# Minibinder design against a putative pre-16S rRNA nuclease

The target is a putative pre-16S rRNA nuclease from Rhodospirillales.

Target sequence: MPVVSVTELSAVVPAGGRLLGLDIGSKRVGLAISDETRTVATADRVLERERYADDLARLAVLCREHQVGGIVVGLPVSMDGTQGPQCQRVRQFARDLLIQIDLPLAFWDERLSTAAVDRMLIREADLSRKRRRAVIDRAAAAYILQGALDAMHAQRHSPKTAGDEA

Starting binder: PPPISLEEAIYILIDEGFDQIDPDMTDEEVERLAERLVRRLERRLSPEDRRQLRRFARFVLREVKEYLREEQRERRR

All structures and effects described here come from computational prediction of the interface, and none is measured.

## Pro1Gln + Tyr11Leu

Pro1Gln + Tyr11Leu improves the modelled interface and becomes the running best. In the binder's first helix, Tyr11 hydrogen-bonds to the backbone of target Met120 and lies against Met120, Arg123 and Arg132. Leu11 gives up that bond and settles among target Val117, Met120 and Leu121, a nonpolar patch that plausibly suits an aliphatic side chain. Binder position 1 has no lasting contact either way, so leucine is the likelier contributor, though it is not tested alone.

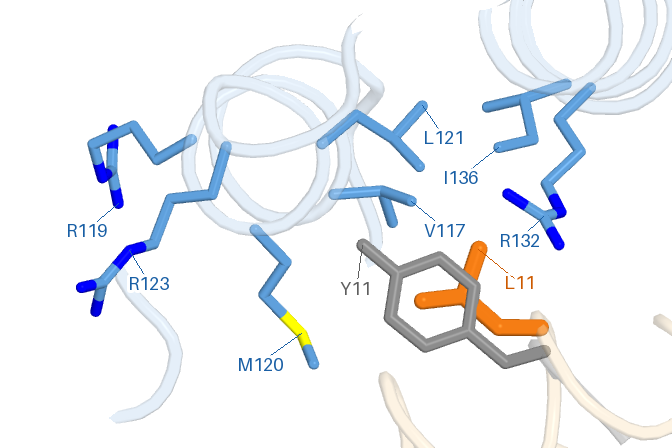
Tyr11Leu, with the old side chain in gray, the new one in orange, and target residues including Val117, Met120 and Leu121 in blue. Each close-up shows one of several predicted models, with close polar atoms joined by dashes; only those that persist from model to model count as bonds in the text.

## Glu7Leu + Gln72Arg

Glu7Leu + Gln72Arg is predicted to impair binding and is dropped. Binder Glu7, in the first helix, rests on target Met120, whereas Leu7 meets Leu112, Ala116 and Val117. Binder position 72 stays clear of the target. Elsewhere, binder Leu11, Phe59 and Glu63 lose target Val117, Ala139 and Val135, respectively, so the new packing may cost a better fit across both contacting helices.

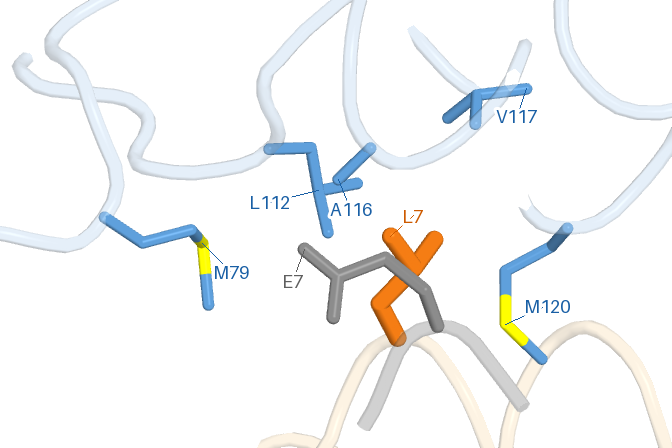
Glu7Leu beside target Leu112, Ala116, Val117 and Met120.

## Phe18His + Phe59Ser + Tyr67Leu

With Phe18His + Phe59Ser + Tyr67Leu, the modelled interface deteriorates, and the running best stands. Binder Phe18 covers target Arg131 and Val135; in the third helix, binder Phe59 covers target Ala139, Ala142, Tyr143 and Gln146, and binder Tyr67 meets target Arg131 and Ala134. The variant cannot be placed reliably. Loss of broad aromatic surface is a reasonable explanation, but each mutation's share is unknown.

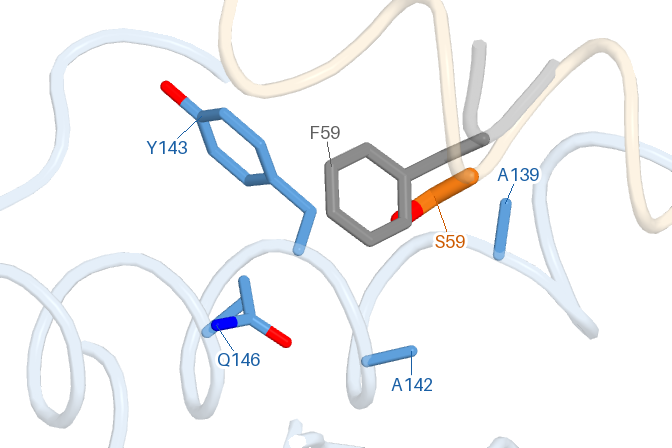
Phe59Ser with target Ala139, Ala142, Tyr143 and Gln146.

## Glu7Arg + Asp15Glu + Phe18Gly

Glu7Arg + Asp15Glu + Phe18Gly is expected to reduce affinity sharply and is discarded. The original residues supply packing against target Met120, a salt bridge to Arg132, and cover for Arg131 and Val135, respectively. The new binding geometry is uncertain. Glycine removes the ring and may loosen the first helix, while added positive charge may suit this arginine-rich surface poorly.

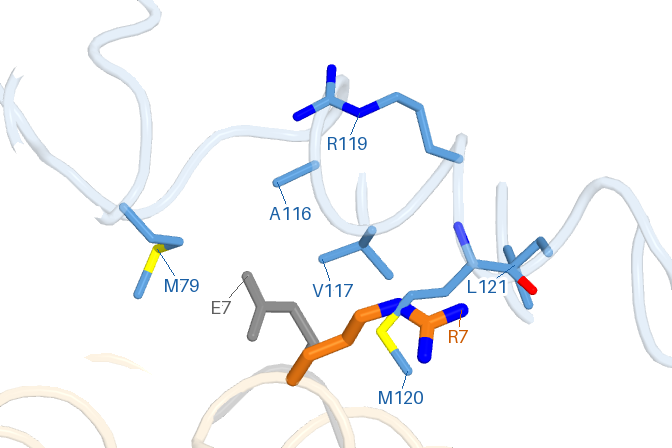
Glu7Arg, laid onto the earlier design's pose, near target Ala116, Val117 and Met120.

## Leu33Val + Gln52Val + Arg58Pro

Leu33Val + Gln52Val + Arg58Pro is predicted to improve binding, and all three mutations carry forward. Binder Gln52 hydrogen-bonds to target Tyr143, which Val52 only grazes. Binder Arg58 brushes target Gln146, whereas Pro58 has no lasting contact, and neither does position 33 in the second helix. Binder Leu11 also loses target Val117. These contacts do not explain the gain, particularly as proline usually strains a helix.

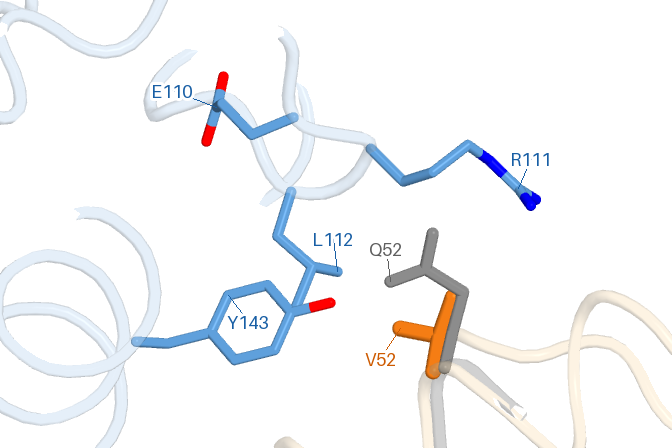
Gln52Val near target Glu110, Arg111, Leu112 and Tyr143.

## Phe59Ser + Val60Ile

Under Phe59Ser + Val60Ile the modelled interface deteriorates markedly, so neither is kept. Binder Ser59 merely skims target Ala41, abandoning the ring's seat on Ala139, Ala142, Tyr143 and Gln146. Binder Ile60, like valine, scarcely reaches target Val135 and Ala139. Some contacts form elsewhere, but binder Phe56 loses target Ala140 and binder Glu63 loses target Val135. The missing ring is the likeliest cause, since a small polar side chain cannot fill its space.

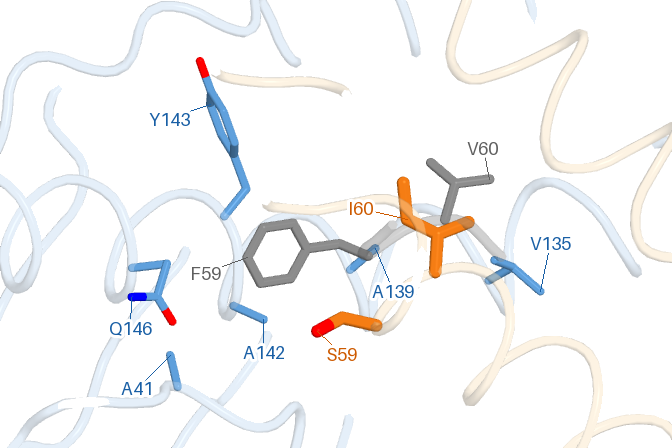
Phe59Ser + Val60Ile with target Ala41, Val135, Ala139, Ala142, Tyr143 and Gln146.

## Asp15Ile + Tyr67Met

Asp15Ile + Tyr67Met is predicted to impair binding severely and is set aside. Isoleucine cannot reproduce the salt bridge from binder Asp15 to target Arg132, and methionine replaces the flat ring against target Arg131 and Ala134 with a flexible chain. Either loss could matter, and the variant has no dependable placement to help distinguish them.

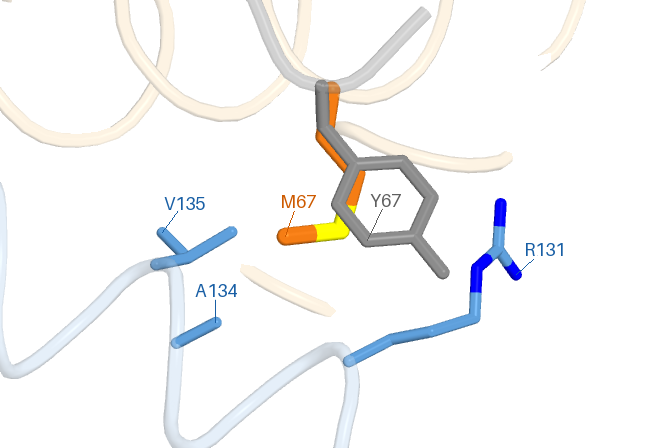
Tyr67Met beside target Arg131, Ala134 and Val135.

## Glu7Leu + Val52Glu

Glu7Leu + Val52Glu is expected to reduce affinity, leaving the running best unchanged. Binder Leu7 keeps target Met120 and adds Ala116, while binder Glu52 turns a marginal contact with target Tyr143 into packing and a hydrogen bond. Binder Leu6 gains target Leu112, and binder Glu71 pairs with target Arg131. The added contacts leave the decline unexplained.

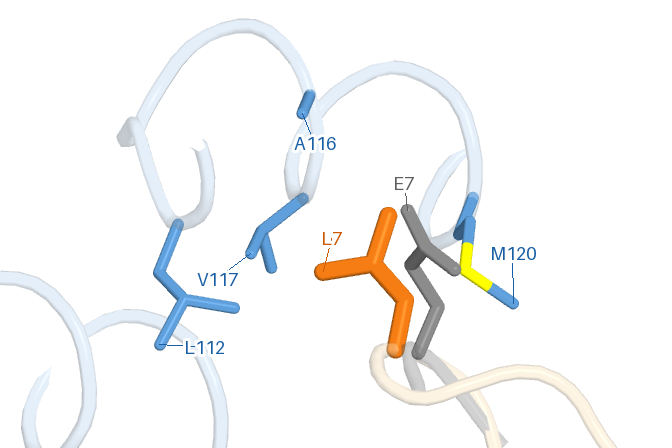
Glu7Leu among target Leu112, Ala116, Val117 and Met120.

## Phe18Tyr + Glu48Trp + Tyr67Glu

Phe18Tyr + Glu48Trp + Tyr67Glu leaves predicted binding about the same and is not adopted. Binder Tyr18 preserves the packing against target Arg131 and Val135 and adds a hydrogen bond to the Arg131 backbone. Binder Trp48 leans on target Arg111, which glutamate hardly reaches. Binder Glu67 keeps target Ala134 and exchanges Arg131 packing for a salt bridge to Arg138. These substitutions appear tolerable, although gains and losses could be cancelling.

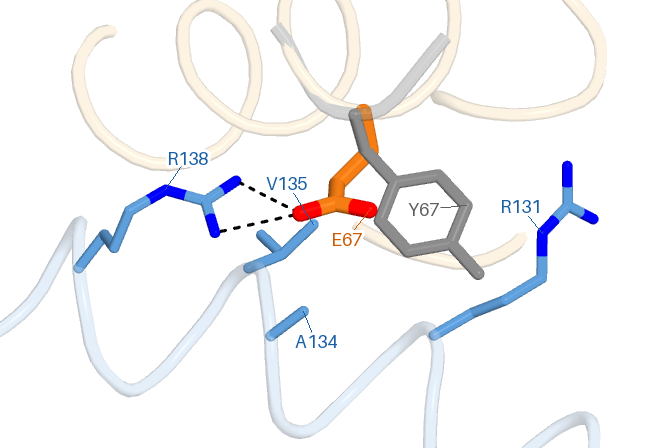
Tyr67Glu with target Arg131, Ala134, Val135 and Arg138.

## Ile21Val + Val52Glu

With Ile21Val + Val52Glu the modelled interface is essentially unchanged, and the running best stays. Binder position 21 is in a loop without steady target contact. Binder Glu52 again hydrogen-bonds to target Tyr143, but sits near the like charge of Glu110, and binder Arg55 loses its salt bridge to target Asp150. The electrostatic costs may offset the new bond.

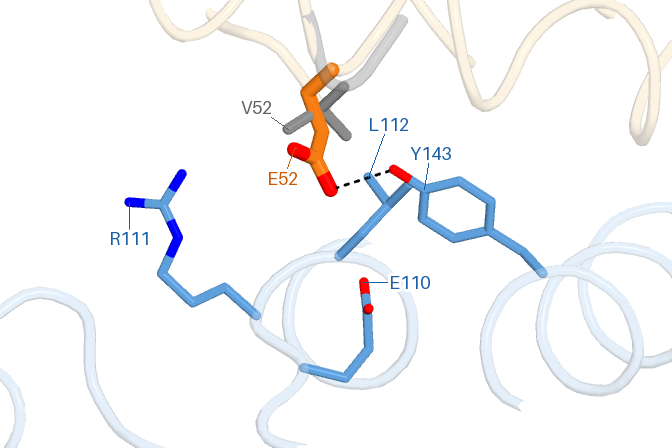
Val52Glu near target Glu110, Arg111, Leu112 and Tyr143.

## Ile12Glu + Ile21Val

Ile12Glu + Ile21Val is expected to enhance affinity and becomes the running best. Neither binder position touches the target consistently, before or after, so contacts offer no explanation. Glutamate in the first helix might suit solvent exposure or complement the target's arginines at a distance, but its effect is not isolated.

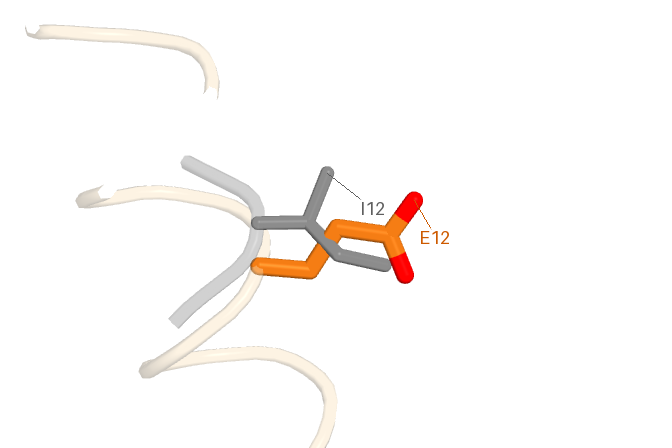
Ile12Glu, with no target residue close enough to be drawn.

## Phe18Asp + Phe56Val + Phe59Tyr

Phe18Asp + Phe56Val + Phe59Tyr makes the modelled interface deteriorate greatly and is rejected. Binder Phe56 spans target Leu112, Ala139, Ala140 and Tyr143, next to the patch under binder Phe59. No trustworthy pose emerges for the variant. Valine probably underfills that site, aspartate puts charge where a ring covers target Val135, and tyrosine adds a hydroxyl that needs room.

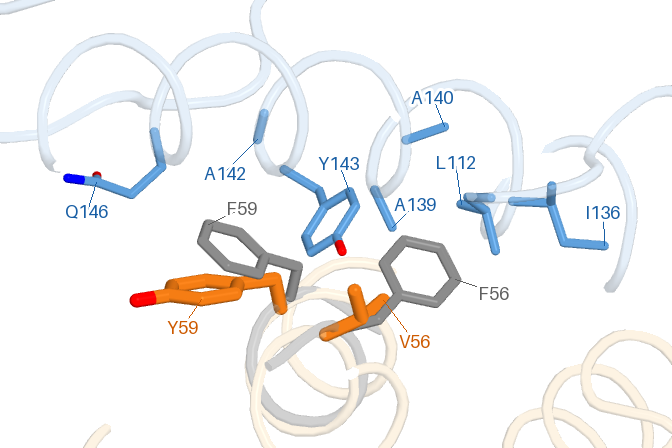
Phe56Val + Phe59Tyr, laid onto the earlier design's pose, with target Leu112, Ala139, Ala140, Ala142 and Tyr143.

## Glu8Trp + Leu11Val + Glu63Trp

For Glu8Trp + Leu11Val + Glu63Trp, expected affinity is much reduced, and nothing carries forward. Binder position 8 touches target Met120 with either side chain. Binder Val11 loses leucine's packing against target Val117 and Met120, retaining only glancing contacts. Binder Trp63 lies against target Ala43, Val135 and Arg138 but forfeits the Arg138 salt bridge. Both the shorter reach and the lost charge pair are plausible causes.

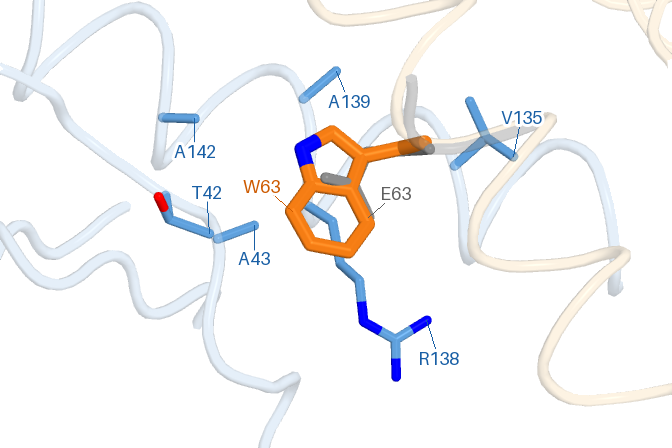
Glu63Trp beside target Ala43, Val135, Arg138 and Ala139.

## Glu8Ala + Val60Leu + Glu63Leu

Glu8Ala + Val60Leu + Glu63Leu is predicted to impair binding substantially and is dropped. Alanine shortens a side chain that meets target Met120, and binder Leu60 adds bulk where valine just reaches target Val135 and Ala139. The new contacts cannot be read with confidence. Binder Leu63 cannot form the salt bridge to target Arg138, which again suggests that the acid matters.

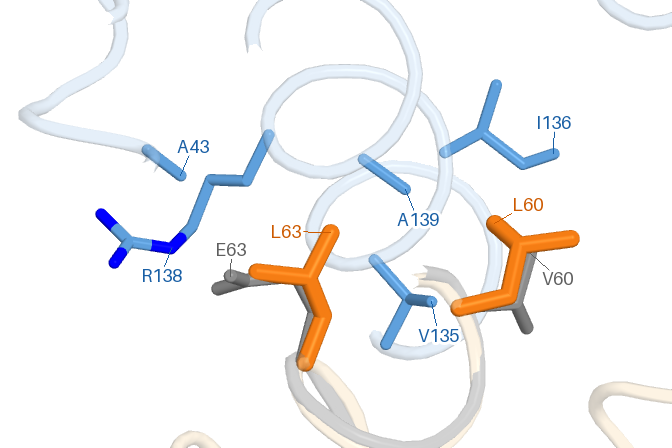
Val60Leu + Glu63Leu, laid onto the earlier design's pose, near target Val135, Arg138 and Ala139.

## Glu7Leu + Leu11Phe

With Glu7Leu + Leu11Phe the modelled interface deteriorates steeply, and the running best holds. Binder Glu7 by now contacts target Ala116, Val117 and Met120, of which leucine keeps only Met120. Binder Phe11 retains target Val117 and Met120 and adds Leu121, Arg132 and Ile136. A ring may fit less comfortably here, consistent with the earlier tyrosine, but Glu7Leu also accompanies a decline in both its earlier appearances.

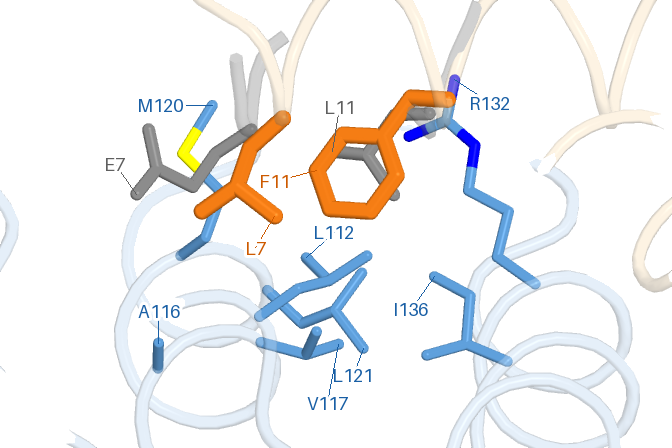
Glu7Leu + Leu11Phe with target Ala116, Val117, Met120, Leu121, Arg132 and Ile136.

## Phe18Ile + Glu71Leu

Phe18Ile + Glu71Leu is expected to reduce affinity greatly and is not retained. Binder Ile18 still meets target Arg131 but no longer covers Val135. Binder Leu71 loses glutamate's faint contact with target Arg131, along with any chance of pairing with its charge. The result suggests that hydrophobicity at binder position 18 is insufficient without a ring's reach, though the lost acid may contribute.

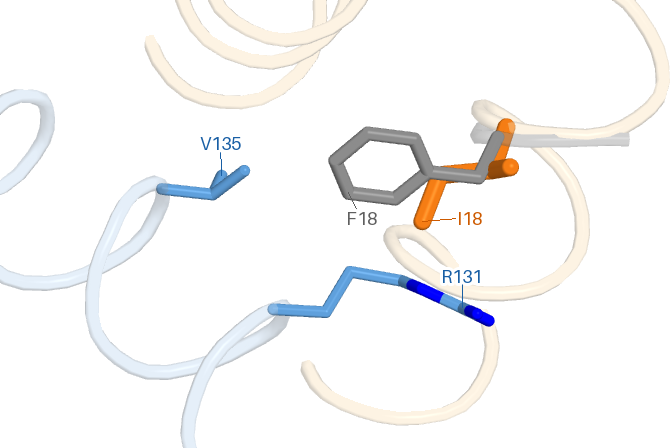
Phe18Ile beside target Arg131 and Val135.

## Leu6Phe + Leu53Phe + Val64Ile

Leu6Phe + Leu53Phe + Val64Ile is predicted to improve binding and is kept. Binder Leu6 hardly reaches target Leu112, whereas Phe6 rests on both Leu112 and Met79. Binder position 53 makes no steady target contact either way. Binder Ile64 keeps valine's contact with target Val135, which binder Ile14 loses. Wider nonpolar coverage by Phe6 is the most visible explanation, although the other mutations may help the binder's own packing.

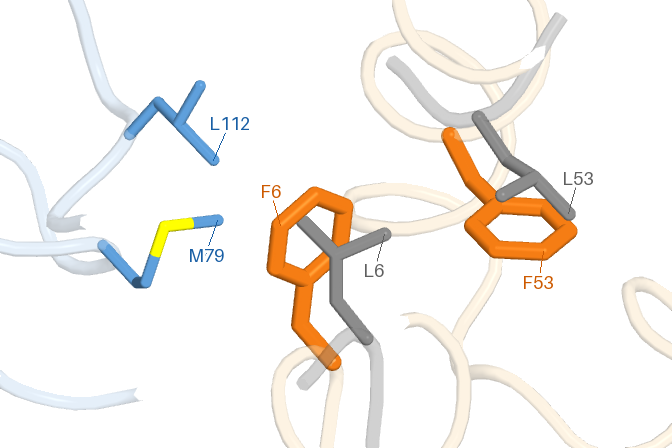
Leu6Phe + Leu53Phe with target Met79 and Leu112.

## The final design

This last variant is the best overall, with a modelled interface much improved over the start. It carries Pro1Gln + Leu6Phe + Tyr11Leu + Ile12Glu + Ile21Val + Leu33Val + Gln52Val + Leu53Phe + Arg58Pro + Val64Ile.

Final binder: QPPISFEEAILELIDEGFDQVDPDMTDEEVERVAERLVRRLERRLSPEDRRVFRRFAPFVLREIKEYLREEQRERRR

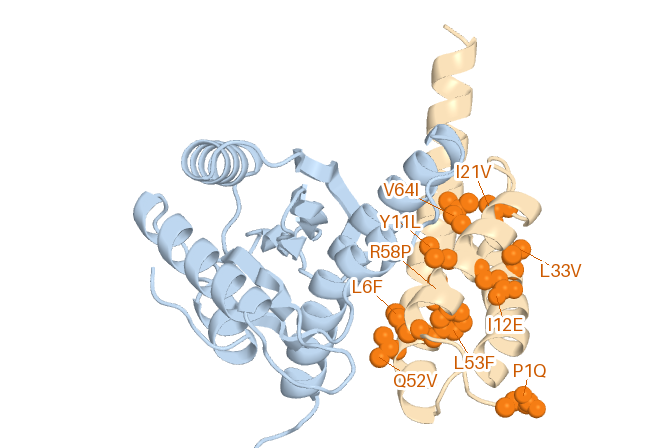
The final complex, with the target in pale blue, the binder in pale orange, and side chains that differ from the start as orange spheres.

## What this target wants from a binder

The predictions favor two helices presenting a nonpolar face edged by salt bridges. On the binder's first helix, they favor phenylalanine at 6 against target Met79 and Leu112, leucine at 11 against target Met120 and Leu121, and phenylalanine, or perhaps tyrosine, at 18 over target Arg131 and Val135. On its third helix, Phe56 and Phe59 cover the alanine-rich target surface around Ala139 and Tyr143. Binder Ile14, Ile64 and Tyr67 extend the packing.

The favored charge pairs join binder Asp15 to target Arg132 and binder Glu63 to target Arg138. Binder Arg55, never mutated, pairs with target Asp150.

The predictions argue against removing those acids, shrinking the rings at binder positions 18, 56 and 59, replacing Glu7 with leucine or arginine, or putting valine or an aromatic residue at 11. Because every variant combines mutations, these preferences remain inferences. They favor side chains matched to their sites in size and charge, since extra contacts alone do not reliably improve the modelled interface.